The target was a bacterial type II toxin-antitoxin system mRNA interferase toxin of the RelE/StbE family.

Target sequence: MAYQVRIAKSATREIRSLDPQVKERIKVKLRWLGDNAEKVIHHRLSGLVLNQKEVFRLRVGDWRVFYLLSHENKEIQVLTVIHRSEAYRSLP

Starting antibody Fv, numbered sequentially along each chain: VH: QVQLQQSGAELSKPGASVKMSCKASGYTFTDDNMHWIKQRPGQGLEWIGYIEPYDGFTEYNQNFKDKATLTADKSSSTAYMELSSLTSEDSAVYYCARLNLIDDYWGQGTTLTVSS VL: DIQLTQSPSSLAVSAGDNVTMSCKSSQSLLGRLTKEDILAWYQQKPGQSPKLLIYWTSKRHSGVPDRFTGSGSGTDFTLTISRVQVEDLAIYYCHQGRGGPTFGGGTKLEIK

This is the structural model for those sequences.
Amino acid sequence: MAYQVRIAKSATREIRSLDPQVKERIKVKLRWLGDNAEKVIHHRLSGLVLNQKEVFRLRVGDWRVFYLLSHENKEIQVLTVIHRSEAYRSLP
Amino acid sequence: QVQLQQSGAELSKPGASVKMSCKASGYTFTDDNMHWIKQRPGQGLEWIGYIEPYDGFTEYNQNFKDKATLTADKSSSTAYMELSSLTSEDSAVYYCARLNLIDDYWGQGTTLTVSS
Amino acid sequence: DIQLTQSPSSLAVSAGDNVTMSCKSSQSLLGRLTKEDILAWYQQKPGQSPKLLIYWTSKRHSGVPDRFTGSGSGTDFTLTISRVQVEDLAIYYCHQGRGGPTFGGGTKLEIK
Repeated sequence: MAYQVRIAKSATREIRSLDPQVKERIKVKLRWLGDNAEKVIHHRLSGLVLNQKEVFRLRVGDWRVFYLLSHENKEIQVLTVIHRSEAYRSLP
Repeated sequence: QVQLQQSGAELSKPGASVKMSCKASGYTFTDDNMHWIKQRPGQGLEWIGYIEPYDGFTEYNQNFKDKATLTADKSSSTAYMELSSLTSEDSAVYYCARLNLIDDYWGQGTTLTVSS
Repeated sequence: DIQLTQSPSSLAVSAGDNVTMSCKSSQSLLGRLTKEDILAWYQQKPGQSPKLLIYWTSKRHSGVPDRFTGSGSGTDFTLTISRVQVEDLAIYYCHQGRGGPTFGGGTKLEIK
């Protein structure tokens, strides 16, 4: 069952500012993530919980997409998109 | 359960190179960056750089770009740091650390002594 | 680079005293994702690795006594140790993780 991918307001702004080819790669990868959310191994960020939910990371080239996952609601919420050069720790 | 086990103390001569290790356990090695930190006797902590074990990407403090080389072996969950052209100023304790926003873990440190 | 300036560099107090030490950042430490100030306090006892005490300015790490209190916001941060005990003899470092990691110069706490 495909999960609904929701993009936070701040992440929408970040994605809109990206080079068109990078933006398209991220959109394609997010669609794939939503379609396969039940089956994929999600890369959890150790030690980070926001609003009682674990935070996950998706790598797209040199970009990092951070998201929340709800299997109960079949939902993925994208929180932010940042370039790897700005992620000195696993999560800013 | 997270553990970072560093290699033993090193005694080296000026001009030589040394390679030290940091073996990780208790988490998925490729999920987090591995940082290296220097502490000279009686002095504070100085960040050297980090490696992303996932694909080998590195970032260095400018002061260490010509001194340190960071590598990682995913199959053994081990990070390495090589220090080149050793001088007495390289005598220090070197820590590996998994710096996660709320749950930082440090190795026990590797003492390097550089003397004639 | 984000610079962290700690003060005082050292202090000596009697057991049972309250102590306060300061950490000032050259720029904001507000996290992009967490929306918390990404400032930590470490304790380093002689001969040991640094130990995390406080993260995100005021959150105590597991097992840290409640006499250790972190506070502050923006660029000004404080560690307070109430009813100081002999085992608190250490150097205390602030550390920021908002950008490339940096550490303060440390505050050495001695017990008379």

All structures were computed, and every binding outcome was inferred from them rather than measured.

## Step 1

The variant carrying heavy D31Y, heavy I102R and light G97H had decreased predicted affinity relative to the starting design, which remained the current lead. Heavy Asp31 had hydrogen-bonded through its backbone to target Arg57, heavy Ile102 had rested against target Gly47, and light Gly97 had grazed target Arg89. The variant could not be placed reliably on the target, so its contacts offered no explanation.

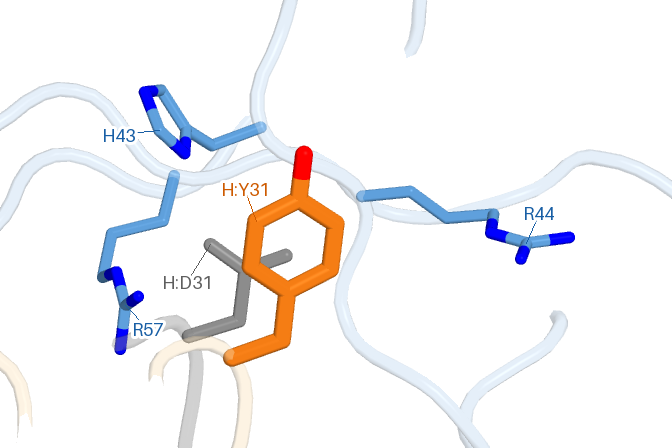
Heavy D31Y near target His43, Arg44 and Arg57, with the old side chain gray, the new one orange and target residues blue. Throughout, dashed lines are the polar contacts of just the one model drawn; a bond that most other predictions lack is treated as absent in the text.

## Step 2

With heavy N33D and L99I in place, predicted binding fell sharply. Heavy Asn33 had hydrogen-bonded to the backbone of target Tyr88 and, through its own backbone, to target Ser90, while heavy Leu99 had only brushed target Arg89. No dependable pose emerged. Aspartate lacks the hydrogen-bond donor of asparagine's side chain, which may have mattered, although the mutations were not tested separately.

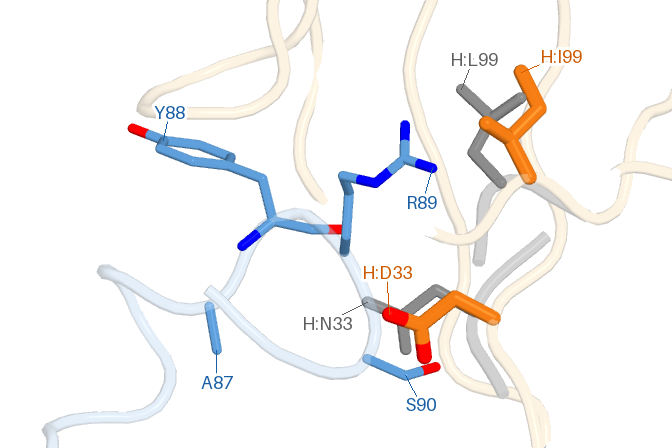
Heavy N33D and L99I laid onto the earlier design's pose, beside target Tyr88, Arg89 and Ser90.

## Step 3

Incorporating heavy E52K and Y54F was predicted to reduce affinity greatly. Heavy Glu52 had formed salt bridges with target Arg64 and Arg84, and heavy Tyr54 had lain against target Arg59. The variant's position was uncertain, but charge reversal seemed the likelier cause, since lysine would face arginines that repel it.

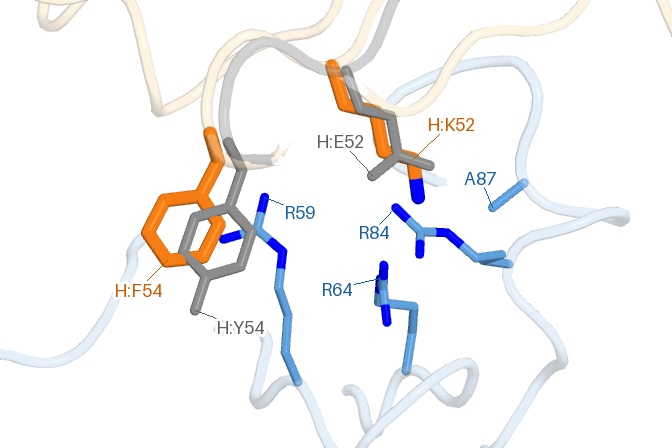
Heavy E52K and Y54F laid onto the earlier design's pose, beside target Arg59, Arg64 and Arg84.

## Step 4

The variant combining heavy D31Q, heavy E52R and light L33H showed a large decrease in computed affinity. It had no trustworthy pose. A positive residue again replaced heavy Glu52, and heavy Asp31, whose backbone had bonded to target Arg57, changed too. Light Leu33 had nestled against target Leu50, Phe66 and Leu79, a hydrophobic patch that probably suited the more polar histidine less well.

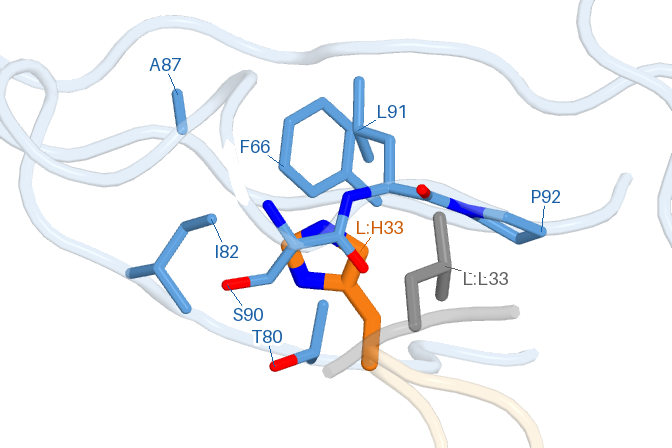
Light L33H with target Phe66, Ile82, Leu91 and Pro92.

## Step 5

With heavy Y54H and F57W in place, modelled binding rose, and this variant became the current lead. Heavy His54 preserved tyrosine's contact with target Arg59 and added a hydrogen bond to target Arg84. Heavy Trp57 covered target Arg84 as phenylalanine had, and its broader ring also reached target His83. Either mutation could have improved the fit around this arginine. Elsewhere, light Thr34 met target Leu48, while light Leu33 left target Leu50.

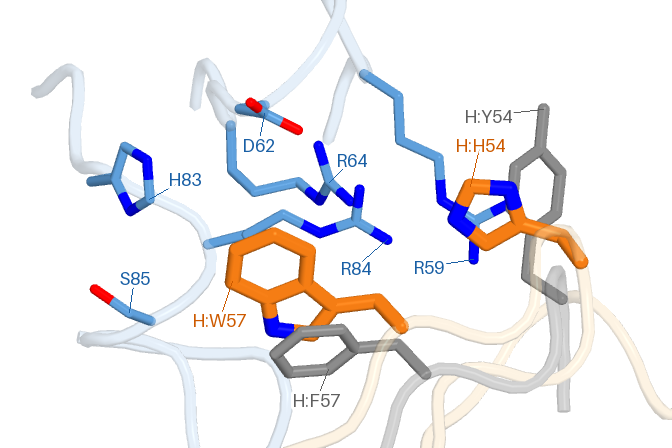
Heavy Y54H and F57W with target Arg59, His83 and Arg84.

## Step 6

Incorporating heavy L101P and light G100K boosted predicted affinity, and both were carried forward. Heavy Leu101 had touched target Leu48 and Leu91, whereas proline kept only the latter. Light Gly100 had scarcely reached target Tyr88, but lysine lay against it. Light Tyr42 also gained a hydrogen bond to target Arg89, and light Thr34 lost its packing against target Leu48. The benefit may have come from lysine's long aliphatic stem, from proline stiffening CDR-H3, or from both.

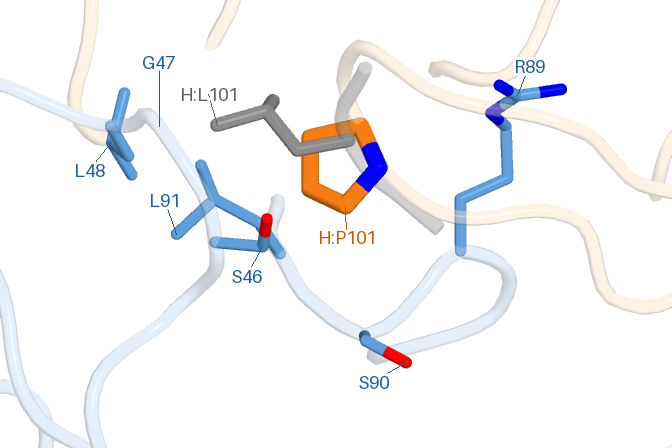
Heavy L101P with target Leu48, Ser90 and Leu91.

## Step 7

The predicted affinity of the heavy Y50I and P101M variant was roughly maintained, and the current lead was kept. Heavy Ile50 still contacted target Tyr88 but lacked tyrosine's hydrogen bond to the backbone of target Arg84. Heavy Met101 stayed against target Leu91 and bonded through its backbone to target Arg89. Heavy His35 and Glu59 picked up contacts with target Tyr88, so gains and losses may have cancelled.

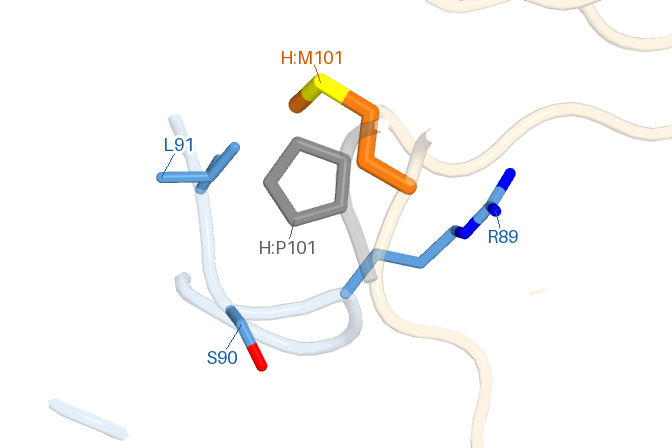
Heavy P101M with target Arg89, Ser90 and Leu91.

## Step 8

With heavy D55N and light P101L in place, computed binding fell steeply. Heavy Asp55 had formed a salt bridge with target Arg84, which the neutral asparagine hardly touched, and heavy His54 switched its hydrogen bond from that arginine to target Arg59. Light Leu101 leaned on target Arg89, whereas proline had met target Tyr88. A looser hold on target Arg84 was a plausible cause, though the light mutation may have contributed.

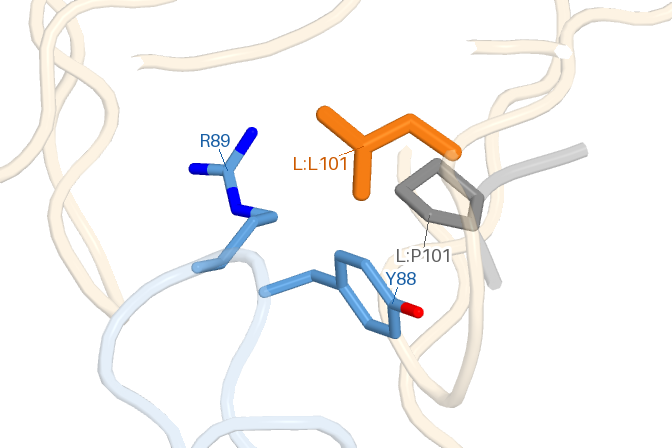
Light P101L with target Tyr88 and Arg89.

## Step 9

Incorporating heavy D31S, heavy D55S and light R32K reduced predicted affinity markedly. Heavy Ser31 lost aspartate's packing against target His43 and its backbone bonds to target Arg57 and Arg59. Heavy Ser55 offered target Arg84 a hydrogen bond in place of a salt bridge, probably a poor exchange. Light Lys32 paired with target Glu14 but gave up arginine's contacts with target Glu86 and Pro92.

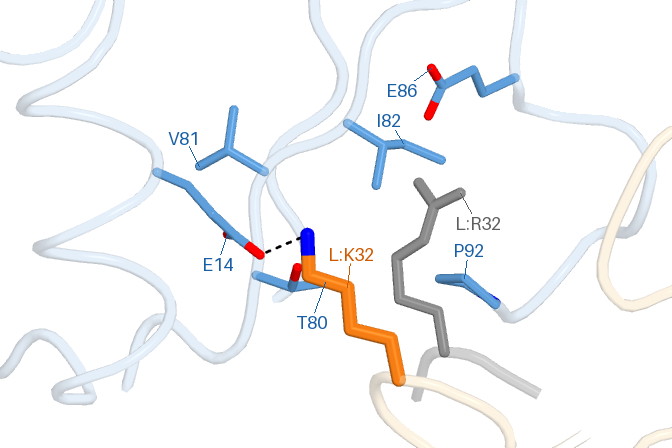
Light R32K with target Glu14, Glu86 and Pro92.

## Step 10

For the heavy E52D and light K100L variant, modelled affinity decreased. Heavy Asp52 retained the salt bridges to target Arg64 and Arg84 and also paired with target Arg59, while light Leu100 rested on target Tyr88 as lysine had. These contacts did not explain the decline. The cost may have lain elsewhere, as hydrogen bonds rearranged and heavy His54 lost its bond to target Arg84.

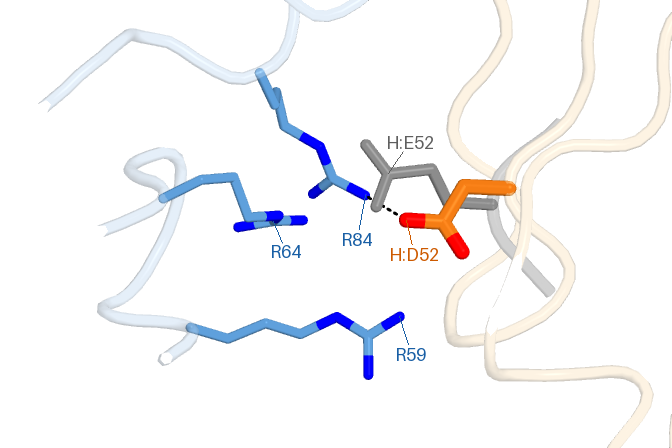
Heavy E52D with target Arg59, Arg64 and Arg84.

## Step 11

With heavy D55Y and W57G in place, predicted binding fell far below that of the current lead. Heavy Asp55 had paired with target Arg84, and heavy Trp57 had covered target Arg84 and Ser85. The new complex could not be modelled with confidence, but removing both the charge and the indole ring presumably left that arginine poorly supported.

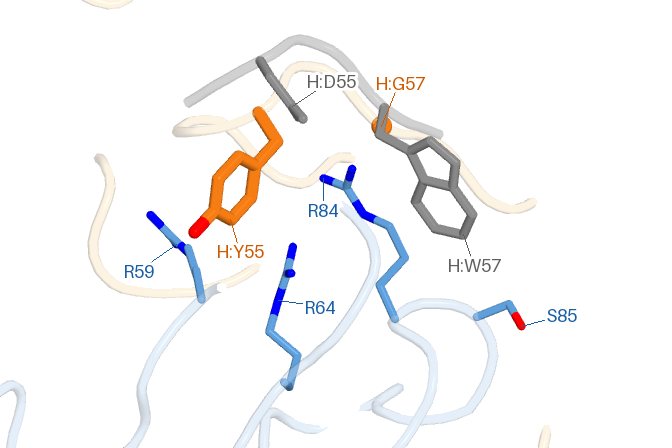
Heavy D55Y and W57G laid onto the earlier design's pose, beside target Arg84 and Ser85.

## Step 12

Incorporating heavy D55F and L99Y was predicted to reduce affinity severely. No reliable binding arrangement was found. Phenylalanine could not reproduce the salt bridge from heavy Asp55 to target Arg84, which made it a likely contributor. Heavy Leu99 had lain against target Arg89, and the separate effect of tyrosine there remained unknown.

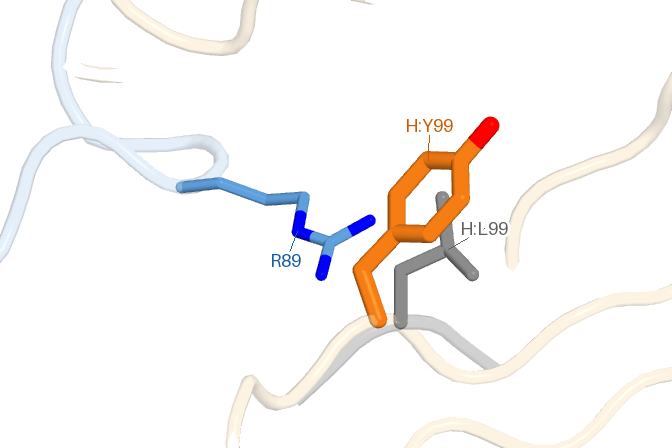
Heavy L99Y with target Arg89.

## Step 13

The computed affinity of the heavy D31N, L99F and P101V variant was about unchanged, and the mutations were not retained. Heavy Asn31 kept the contact with target His43 and the backbone bond to target Arg57, though not the bond to target Arg59. Heavy Phe99 met target Arg89 as leucine had, and heavy Val101 touched target Leu45 as well as Leu91. In this combination, neither the charge at heavy 31 nor the proline at heavy 101 appeared essential.

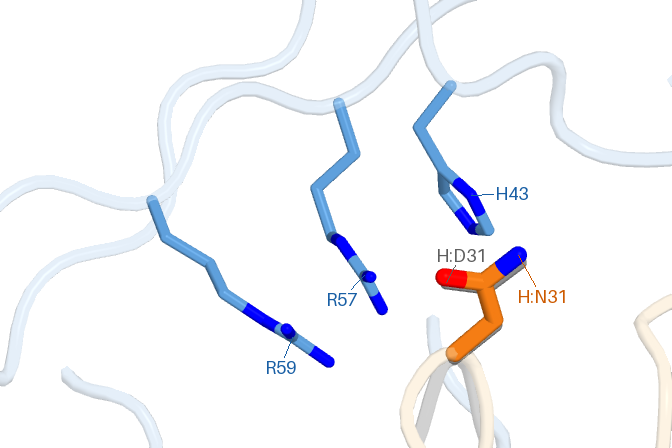
Heavy D31N with target His43, Arg57 and Arg59.

## Step 14

With heavy N100G, light T34V and light G99Y in place, predicted binding rose, making this variant the current lead. Heavy Gly100 preserved the backbone hydrogen bond to target Arg89, which required no side chain. Light Val34 only skimmed target Leu48, Leu50 and Leu91, and light Tyr99, like glycine, hardly reached target Tyr88. These contacts left the gain unexplained, although a new salt bridge between light Arg32 and target Glu14 may have helped.

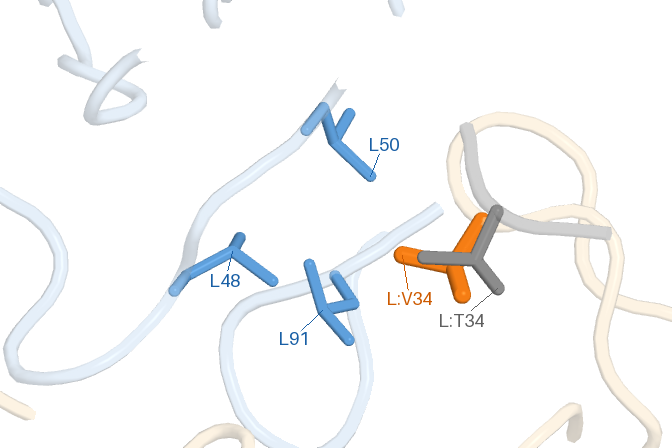
Light T34V with target Leu48, Leu50 and Leu91.

## Step 15

Incorporating heavy H54Y, heavy D55E and light L33Q greatly reduced modelled affinity. Heavy Tyr54 stayed against target Arg59 but lacked histidine's hydrogen bond to target Arg84, while heavy Glu55 kept the salt bridge. Light Gln33 hydrogen-bonded to target Ser10 and the backbone of target Leu79, yet surrendered leucine's packing against target Leu50, Phe66 and Pro92. New polar bonds may have been poor compensation for that hydrophobic contact, though either heavy mutation could also have been costly.

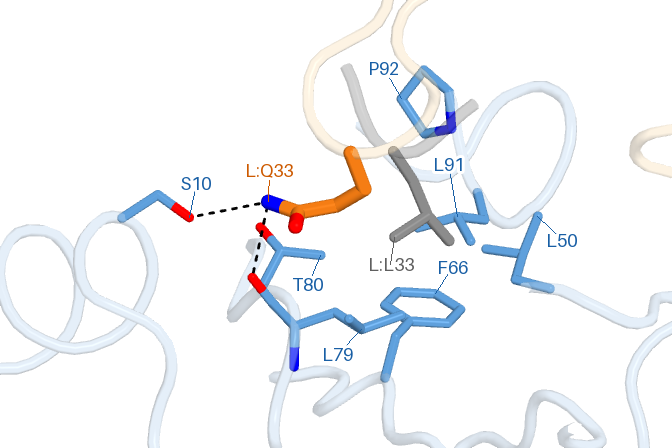
Light L33Q with target Ser10, Leu50, Phe66 and Leu79.

## Step 16

The heavy D32M and G100W variant's predicted affinity decreased. Heavy Asp32 had lightly touched target His43, Arg59 and Ser90, whereas methionine made no lasting contact. Heavy Trp100 kept the backbone bond to target Arg89, reached target Leu45 and bonded to the backbone of target Ser46. However, heavy Pro101 lost its packing against target Leu91, and heavy His54 its bond to target Arg84. Accommodating the bulkier residues may have disturbed existing contacts.

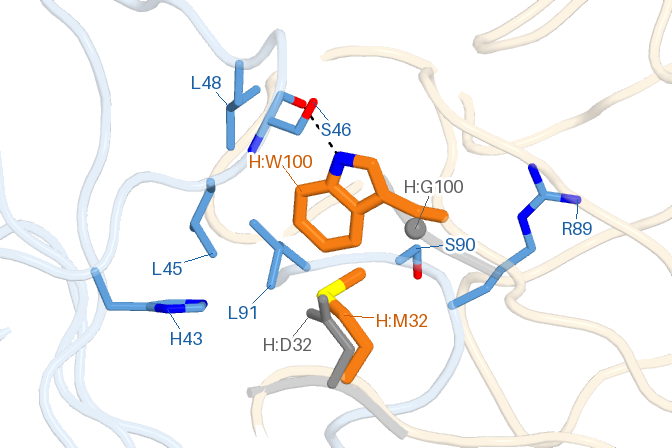
Heavy G100W and D32M with target His43, Leu45, Ser46 and Arg89.

## Step 17

With heavy E52S and light G97A in place, computed binding fell, and the current lead stood. Heavy Ser52 hydrogen-bonded to target Arg84 but lacked glutamate's salt bridges to target Arg64 and Arg84, and heavy His54 again lost its hydrogen bond. Light Ala97 sat more firmly against target Arg89 than glycine had, apparently too little to offset the missing charge.

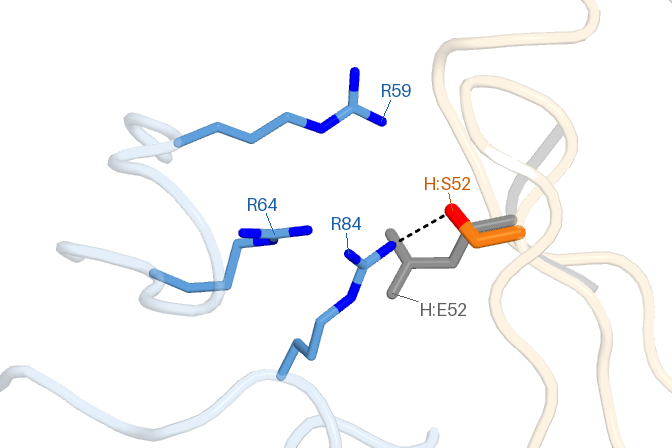
Heavy E52S with target Arg59, Arg64 and Arg84.

## The final design

The best design was the lead from step 14, with far stronger predicted binding than the start and a confidently modelled interface. It carried heavy Y54H, F57W, N100G and L101P, together with light T34V, G99Y and G100K.

Final sequence: VH: QVQLQQSGAELSKPGASVKMSCKASGYTFTDDNMHWIKQRPGQGLEWIGYIEPHDGWTEYNQNFKDKATLTADKSSSTAYMELSSLTSEDSAVYYCARLGPIDDYWGQGTTLTVSS VL: DIQLTQSPSSLAVSAGDNVTMSCKSSQSLLGRLVKEDILAWYQQKPGQSPKLLIYWTSKRHSGVPDRFTGSGSGTDFTLTISRVQVEDLAIYYCHQGRYKPTFGGGTKLEIK

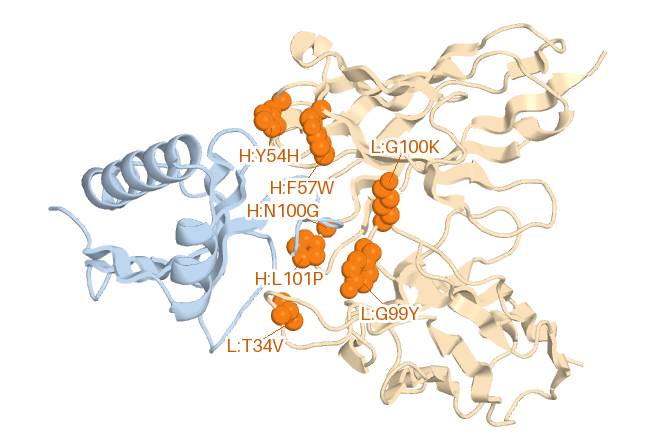
The whole final complex, with the target pale blue, the binder pale orange and side chains that differ from the start as orange spheres.

## What the target wanted

The predictions favored an acidic and aromatic CDR-H2 facing target Arg59, Arg64 and Arg84. Heavy Glu52 and Asp55 supplied salt bridges, heavy His54 a hydrogen bond, and heavy Trp57 a broad ring. Every variant that altered heavy 52 or 55 fared worse, even with the charge conserved, although each carried other mutations too.

Around target Tyr88, the favored design offered packing from heavy Tyr50, light Lys100 and light Pro101. Target Arg89 was met by acidic heavy Asp104 and by hydrogen bonds from light Tyr42, light His95 and the backbone of heavy Gly100. Hydrophobic light Leu33 covered target Leu50, Phe66 and Leu79, while basic light Arg32 paired with target Glu14 and Glu86. There was some latitude elsewhere: in the combinations tried, heavy 31 accepted asparagine, heavy 99 phenylalanine, and heavy 101 methionine or valine.

The predictions argued most strongly against combinations that put a positive charge at heavy 52, replaced heavy Asp55 or made light 33 polar, and the single attempt involving heavy Asn33 suggested leaving that residue alone as well.